Interviewer: A lone histidine sits in a loop at this site on FAD synthase, flanked by leucine and proline. The target sequence is: MTMSQEPKQNRVLVFGTFDLLHPGHLSFLRQARKLGRELYVVVARDKNSEKLKGKHPIQNEQFRLNAIAKLPFVTKALLGQIELSHRYKLVRELEPDIIALGYDQFLLTTTLADDFKVLGLNIQLVRLKPYRADRYKSSILRQKLNN

The starting minibinder is: SKSPEELEEEKEDAEDLLRVLIAQFEHFAEHQLGEVAKGKRISDADVEYAEDLIEWLEAAAEDVKKRGGKKLAKRGRRVIKEAKRVRKILRKNQ

Predicted starting complex, target first:
């Protein structure tokens, strides 16, 4: 295998709140990065995270954005749309080849798959492995990882 | 019964995690100490997150040490000492 033929897919897009960034988030992001040449991360806005998860994030959206932007394997970090109804506009603008989803993003997976079919978008949806405790030691297990 | 290649990959993964946790702590500490300097109170949730970072740093540094990454593990332990001092400051300003 030559270096020019590593991931054929160019751009991977992930969504998340990434509040209180932890090893489970980092495992998810590293898995996503392996799927393509570029990793774009959309960080949920404070108001949208509250609507989706029923609680306001502990860290504000700019802090969470900056934490993700500092990761060396993240190509671009950006805030999500203010209006959730506009999420497909952002997806079209970013032109991902793959959207990678965590195992707990069931509702998002269902909605996107159906809508992509209707909209004729050729984007692969990939569900990533759940956090693996044996990679990060037992003390990390006691910090419950919610994605 | 892991291969040498699998063991080396696990060491690299452990070292990457420790490096990222160090950077995350530095980002968090810079922000929180800035809030303290402005006279702001530190939330209970932020103090709890400081506790989590210390636990994760300790576990990650020990894992790296056990896998033979002694130089990086030593750096991690220095960061842990700094993190405990930061935690003390944050608790005092809760």
């Amino acid at each position: 295998m030559t270096m020019s033929q590593e991931p054929k897919q160019n751009r991977v897009l992930v969504f998340g709140t990434f509040d209180l960034l932890h090893p489970g988030h980092l495992s998810f992001l590293r898995q996503a990065r392996k799927l393509g040449r570029e990793l774009y991360v959309v960080v949920a806005r404070d108001k949208n995270s509250e609507k989706l998860k029923g609680k306001h994030p502990i860290q504000n959206e700019q802090f969470r954005l900056n934490a993700i932007a500092k990761l060396p394997f993240v190509t671009k970090a950006l805030l999500g749309q203010i209006e959730l109804s506009h999420r497909y506009k952002l997806v079209r603008e970013l032109e991902p080849d793959i959207i990678a989803l965590g195992y707990d993003q069931f509702l998002l997976t269902t909605t996107l798959a159906d809508d992509f079919k209707v909209l004729g978008l050729n984007i692969q949806l990939v569900r990533l492995k759940p956090y693996r405790a044996d990679r990060y030691k037992s003390s990390i297990l006691r910090q419950k990882l919610n994605n | 019964s892991k291969s040498p290649e699998e063991l080396e990959e696990e060491k690299e993964d452990a070292e990457d995690l420790l490096r990222v946790l160090i950077a995350q702590f530095e980002h968090f500490a810079e922000h929180q100490l800035g809030e303290v300097a402005k006279g702001k109170r530190i939330s209970d949730a932020d103090v709890e997150y400081a506790e989590d970072l210390i636990e994760w740093l300790e576990a990650a540094a020990e894992d790296v040490k056990k896998r033979g990454g002694k130089k990086l593990a030593k750096r991690g332990r220095r960061v842990i000492k700094e993190a405990k001092r930061v935690r003390k400051i944050l608790r005092k300003n809760q």

What kind of evidence do we have?

Designer: Every structure and every effect on binding here is computed, not measured.

Interviewer: What does Y49H do on the binder's second helix?

Designer: Predicted affinity falls sharply. Y49 rests against the target's L20 and hydrogen bonds to the backbone of its L21. With histidine, no reliable pose emerges, perhaps because the shorter ring cannot make both contacts.

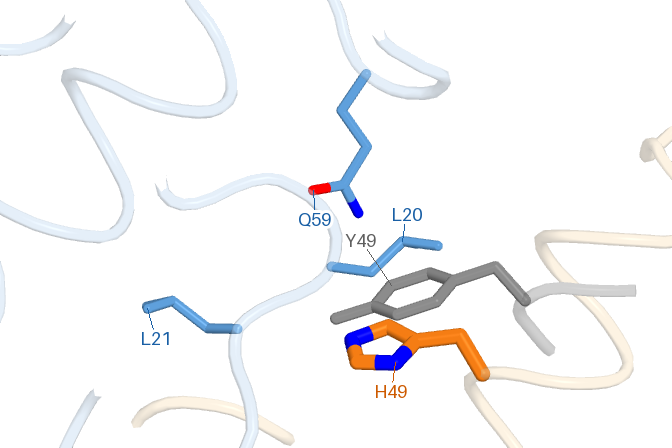
Y49H near target L20, L21 and Q59, with the old side chain gray, the new one orange and target residues blue. Dashes in these pictures mark polar contacts in a single prediction; the description keeps to bonds found in a majority of the models.

Interviewer: And W56I, on the same helix?

Designer: Computed binding goes far down. The tryptophan covers target H22 and P23, whereas isoleucine leaves the binder's placement uncertain. A small branched side chain probably cannot replace that broad ring.

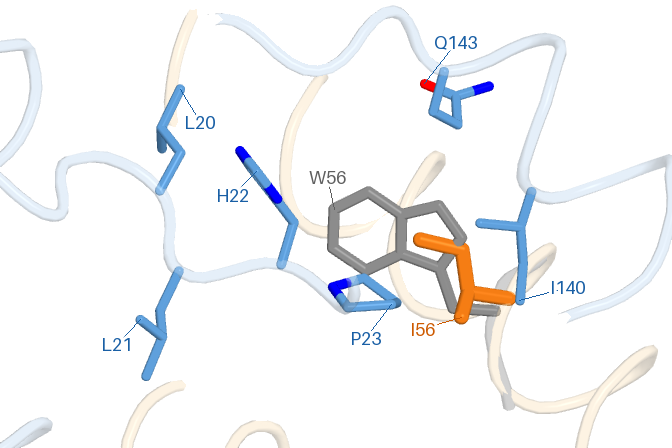
W56I overlaid on the baseline pose, near target L21, H22, P23 and I140.

Interviewer: What about D13E, on the first helix?

Designer: Predicted affinity rises, and this variant becomes the baseline. D13 forms salt bridges with target R30 and R135, while the longer glutamate only grazes target K34. Those contacts don't explain the gain.

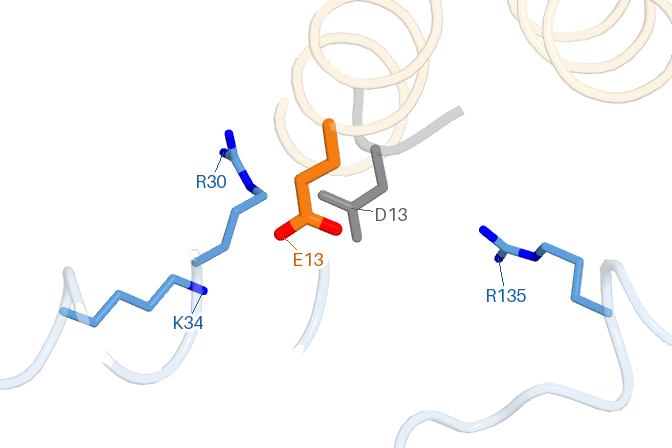
D13E with target R30, K34 and R135.

Interviewer: How does H31Q fare, further along that helix?

Designer: Computed binding goes down, so H31 stays. Both side chains lie against target F63, but a ring may suit that aromatic neighbour better than a flexible amide does.

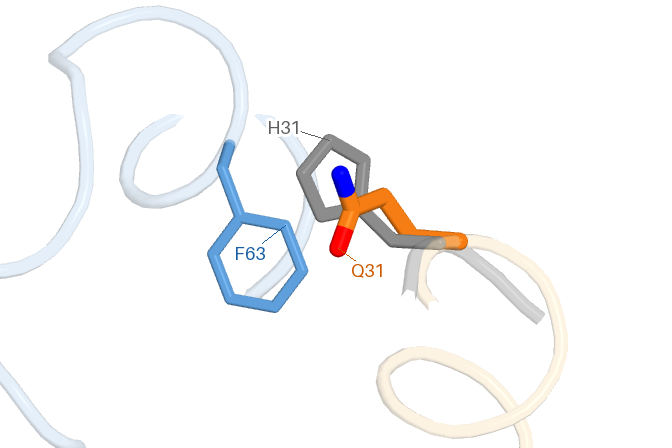
H31Q beside target F63.

Interviewer: What happens with D52L, on the second helix?

Designer: Predicted affinity falls. D52 pairs with target K144, whereas leucine finds no lasting contact and the binder shifts. The charge may help hold the helix in position.

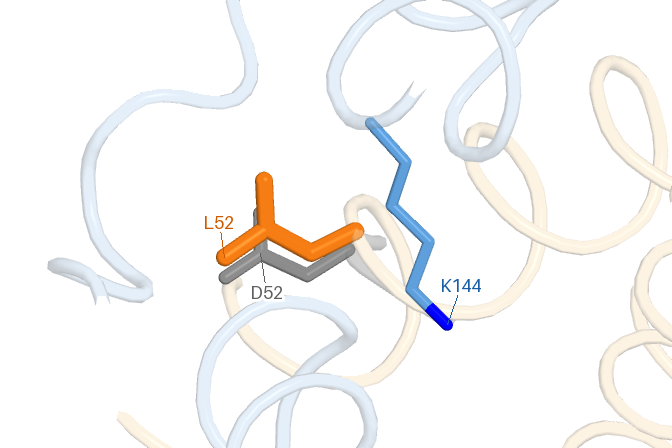
D52L beside target K144.

Interviewer: Suppose the change is Y49E.

Designer: Computed binding goes down steeply. The tyrosine's contacts with target L20 and L21 give way to an uncertain pose. Glutamate cannot supply an aromatic surface, and its charge is probably unwelcome beside leucines.

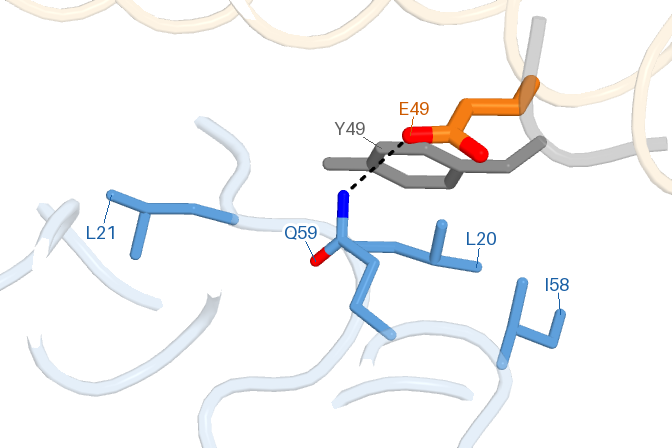
Y49E among target L20, L21, I58 and Q59.

Interviewer: And L17K, on the first helix?

Designer: There is a large fall in predicted affinity. L17 leans on target Y136, and with lysine the complex has no dependable arrangement. The cost of burying a charge is a likely reason.

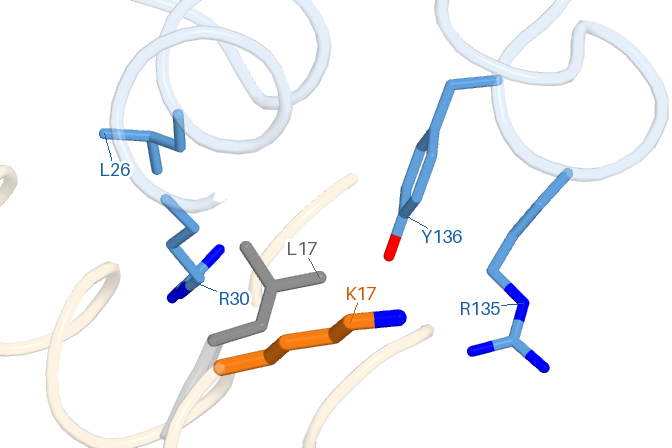
L17K with target L26, R30, R135 and Y136.

Interviewer: What does Q24V do, two turns along?

Designer: Predicted affinity rises greatly, and V24 joins E13 in the baseline. Glutamine touches target L21 and hydrogen bonds to the backbone of target A67; valine keeps only the L21 contact. Elsewhere, binder D16, L17 and V20 gain packing against target R30, L26 and P72, respectively. A compact nonpolar residue seems to let the helix settle better, outweighing the lost bond.

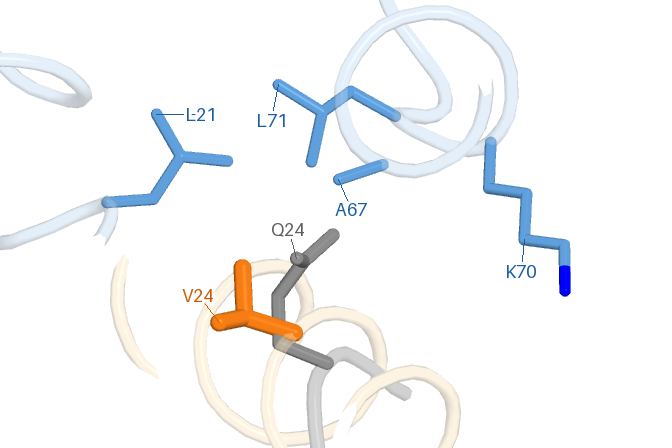
Q24V among target L21, A67, K70 and L71.

Interviewer: How does Y49L compare with that baseline?

Designer: Computed binding goes down a long way. Tyrosine now lies against both target L20 and L21, keeping its backbone hydrogen bond, while leucine yields no trustworthy pose. Being hydrophobic is apparently not enough here.

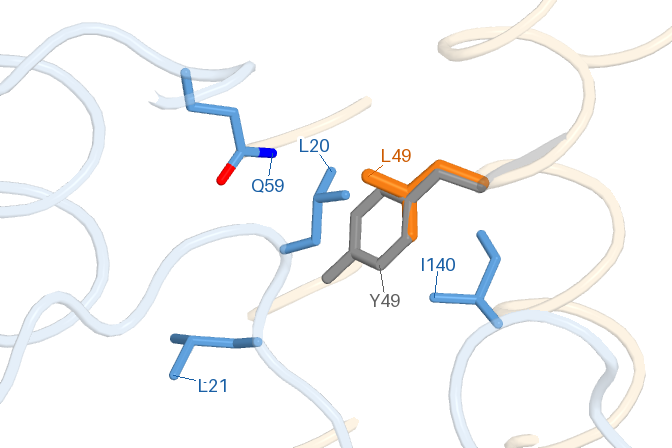
Y49L overlaid on the baseline pose, near target L20, L21, Q59 and I140.

Interviewer: What about reversing a charge with E13R?

Designer: Predicted affinity falls. In this baseline, E13 forms salt bridges with target R30 and K34. Arginine holds no stable contact, and binder D16 loses its packing against R30, although binder D52 gains contacts with target S138 and S139. The basic patch probably repels another positive charge.

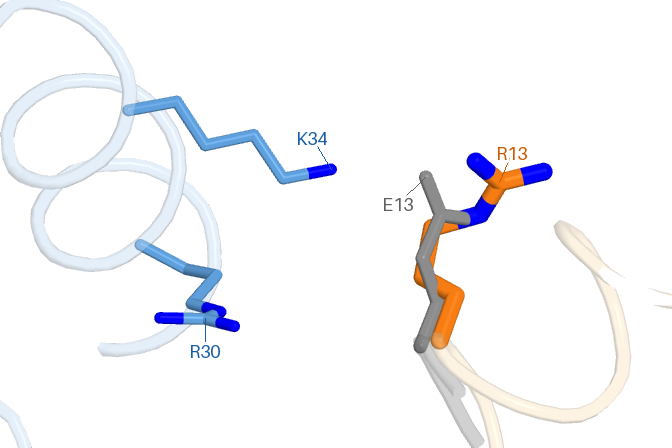
E13R with target R30 and K34.

Interviewer: And F28R, also on the first helix?

Designer: Computed binding goes down heavily. Either residue touches target F63, but with arginine the neighbouring binder H27 loses its hydrogen bond to the F63 backbone. Ring-to-ring packing may keep this stretch seated.

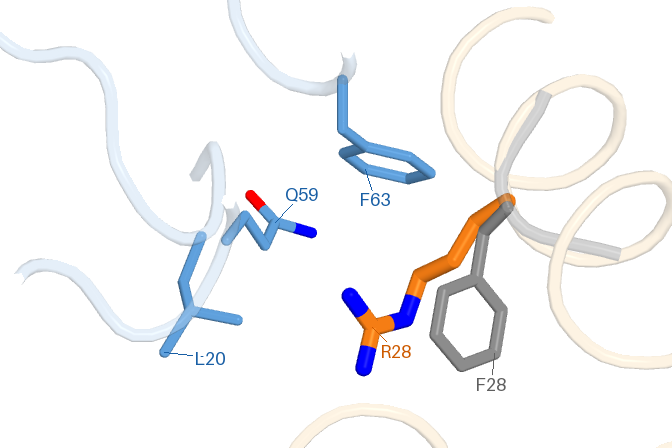
F28R near target L20, Q59 and F63.

Interviewer: What comes of R77K, on the third helix?

Designer: Predicted affinity is essentially unchanged, and the baseline keeps R77. Neither side chain has a persistent contact with the target, which fits a neutral result.

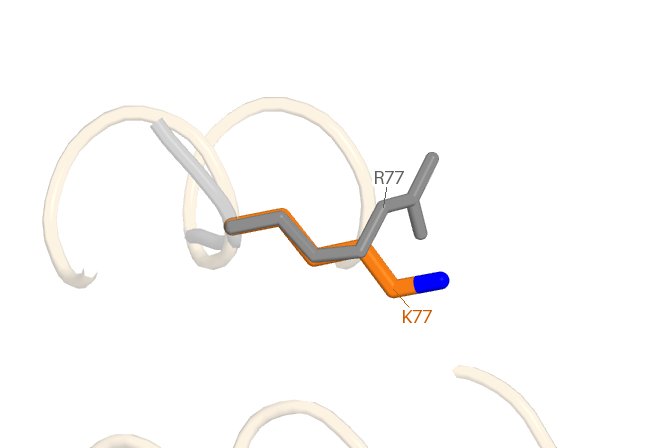
R77K, with no target residue near enough to draw.

Interviewer: How about Y49N?

Designer: Predicted affinity falls far below the baseline. Tyrosine's hold on target L20 and L21 is replaced by an unresolved pose. Asparagine can form hydrogen bonds, but presumably lacks the reach and packing surface.

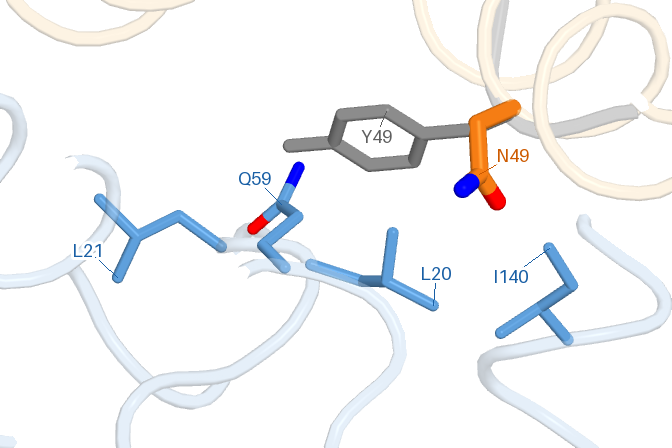
Y49N overlaid on the baseline pose, near target L20, L21, Q59 and I140.

Interviewer: What does L17M do?

Designer: Computed binding goes up, and M17 enters the baseline. Leucine contacts target P23, L26 and Y136. Methionine keeps the first two and trades Y136 for target S27 and Y131. Its longer, flexible chain may follow this surface more closely, without the charge that lysine brings.

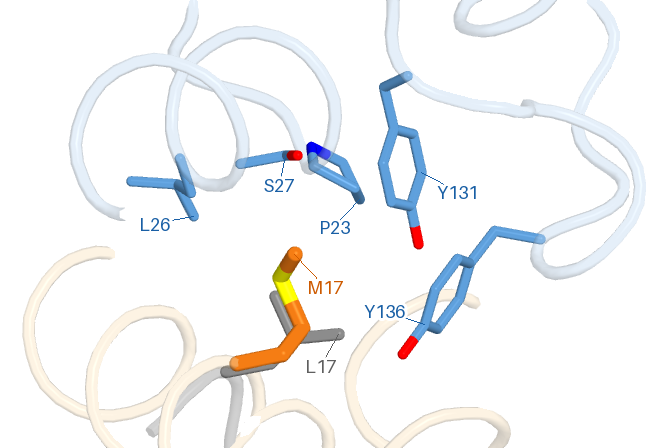
L17M among target P23, L26, S27, Y131 and Y136.

Interviewer: And the same side chain on the second helix, Y49M?

Designer: Computed binding goes down drastically. With methionine there is no convincing pose to replace tyrosine's contacts with target L20 and L21. Taken together, the changes here suggest that this spot needs a ring and a far-reaching hydrogen-bonding group at once.

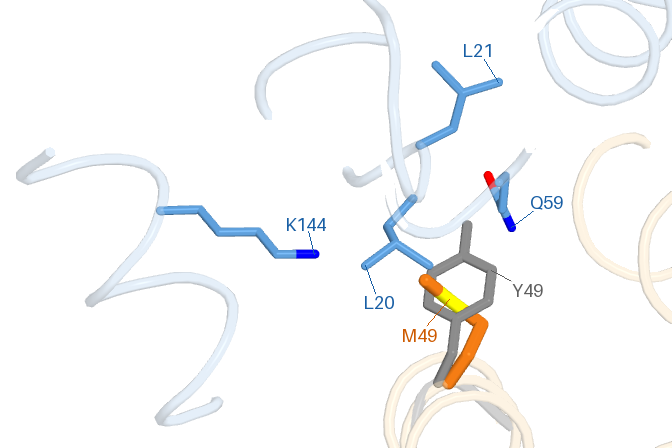
Y49M overlaid on the baseline pose, near target L20, L21, Q59 and K144.

Interviewer: Where does W56L land?

Designer: Predicted affinity falls by a wide margin. W56 now spans target H22, P23, Y136, S138 and L141, while leucine reaches only P23 and L141. The first helix also loses contacts, including the salt bridge from binder E9 to target R30. As with isoleucine, the side chain seems too small to bridge the site.

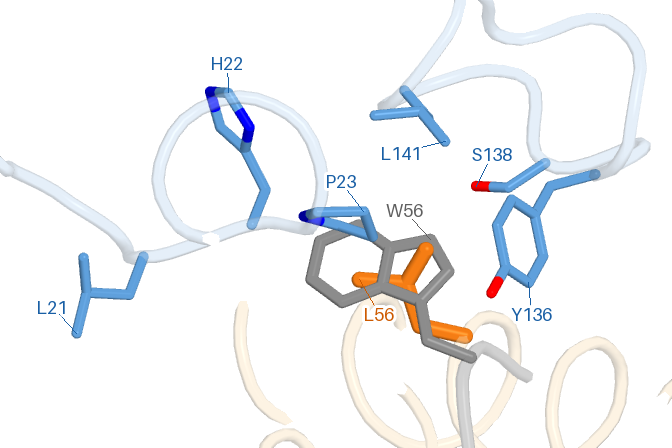
W56L among target H22, P23, Y136, S138 and L141.

Interviewer: What about A23L, on the first helix?

Designer: Computed binding holds about level, so A23 stays. Alanine skims target K70, L71 and P72, and leucine settles against P72. However, binder E30 loses its salt bridge to K70, and binder W56 its contact with target S138. Gain and losses may cancel.

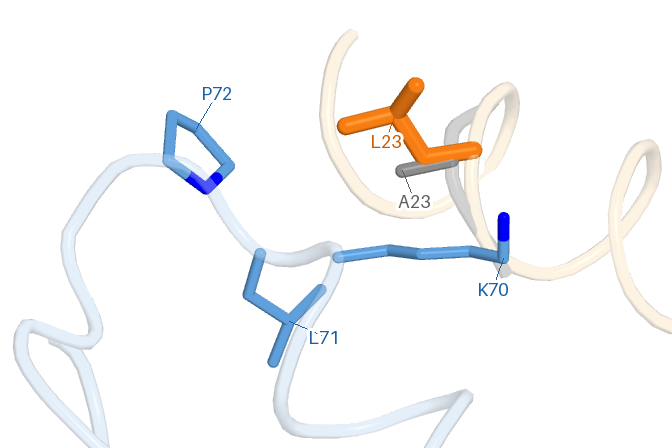
A23L beside target K70, L71 and P72.

Interviewer: And next door, V24I?

Designer: Predicted affinity falls. Both residues nestle against target L21 and L26, but with isoleucine, binder M17 loses target S27 and Y131. Binder E9 also loses its bridge to target R30, while E13 gains one to target K34. The extra carbon may nudge the helix out of its best fit.

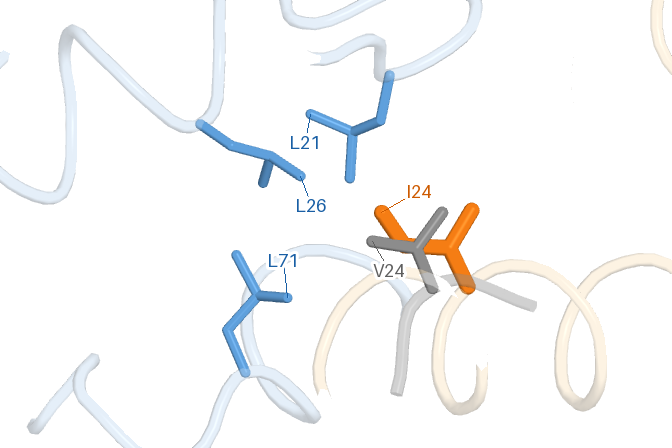
V24I among target L21, L26 and L71.

Interviewer: Which variant is best overall?

Designer: It is D13E/L17M/Q24V, with predicted affinity far above the start and a confidently modelled interface. Its sequence is: SKSPEELEEEKEEAEDMLRVLIAVFEHFAEHQLGEVAKGKRISDADVEYAEDLIEWLEAAAEDVKKRGGKKLAKRGRRVIKEAKRVRKILRKNQ

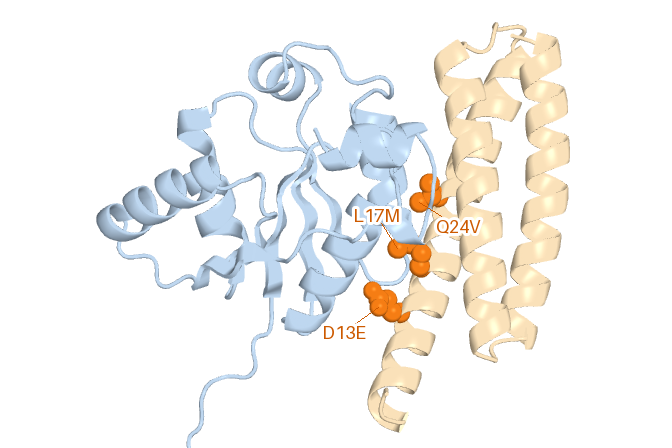
The whole final complex, with the target pale blue, the binder pale orange and the D13E/L17M/Q24V side chains as orange spheres.

Interviewer: So what does this target want from a binder?

Designer: The predictions favor two large aromatics on the binder's second helix: Y49 against target L20 and L21, with its backbone hydrogen bond, and W56 across the surface around target H22 and P23. On the first helix, they favor flexible, uncharged M17 and compact V24 around target L26, and the rings of F28 and H31 against target F63. Acidic residues suit the edges, with binder E13 facing target R30 and K34, and binder D52 near target S138.

They argue against replacing those aromatics, putting positive charge at binder positions 13, 17 or 28, swapping D52 for leucine, or going larger than valine at position 24.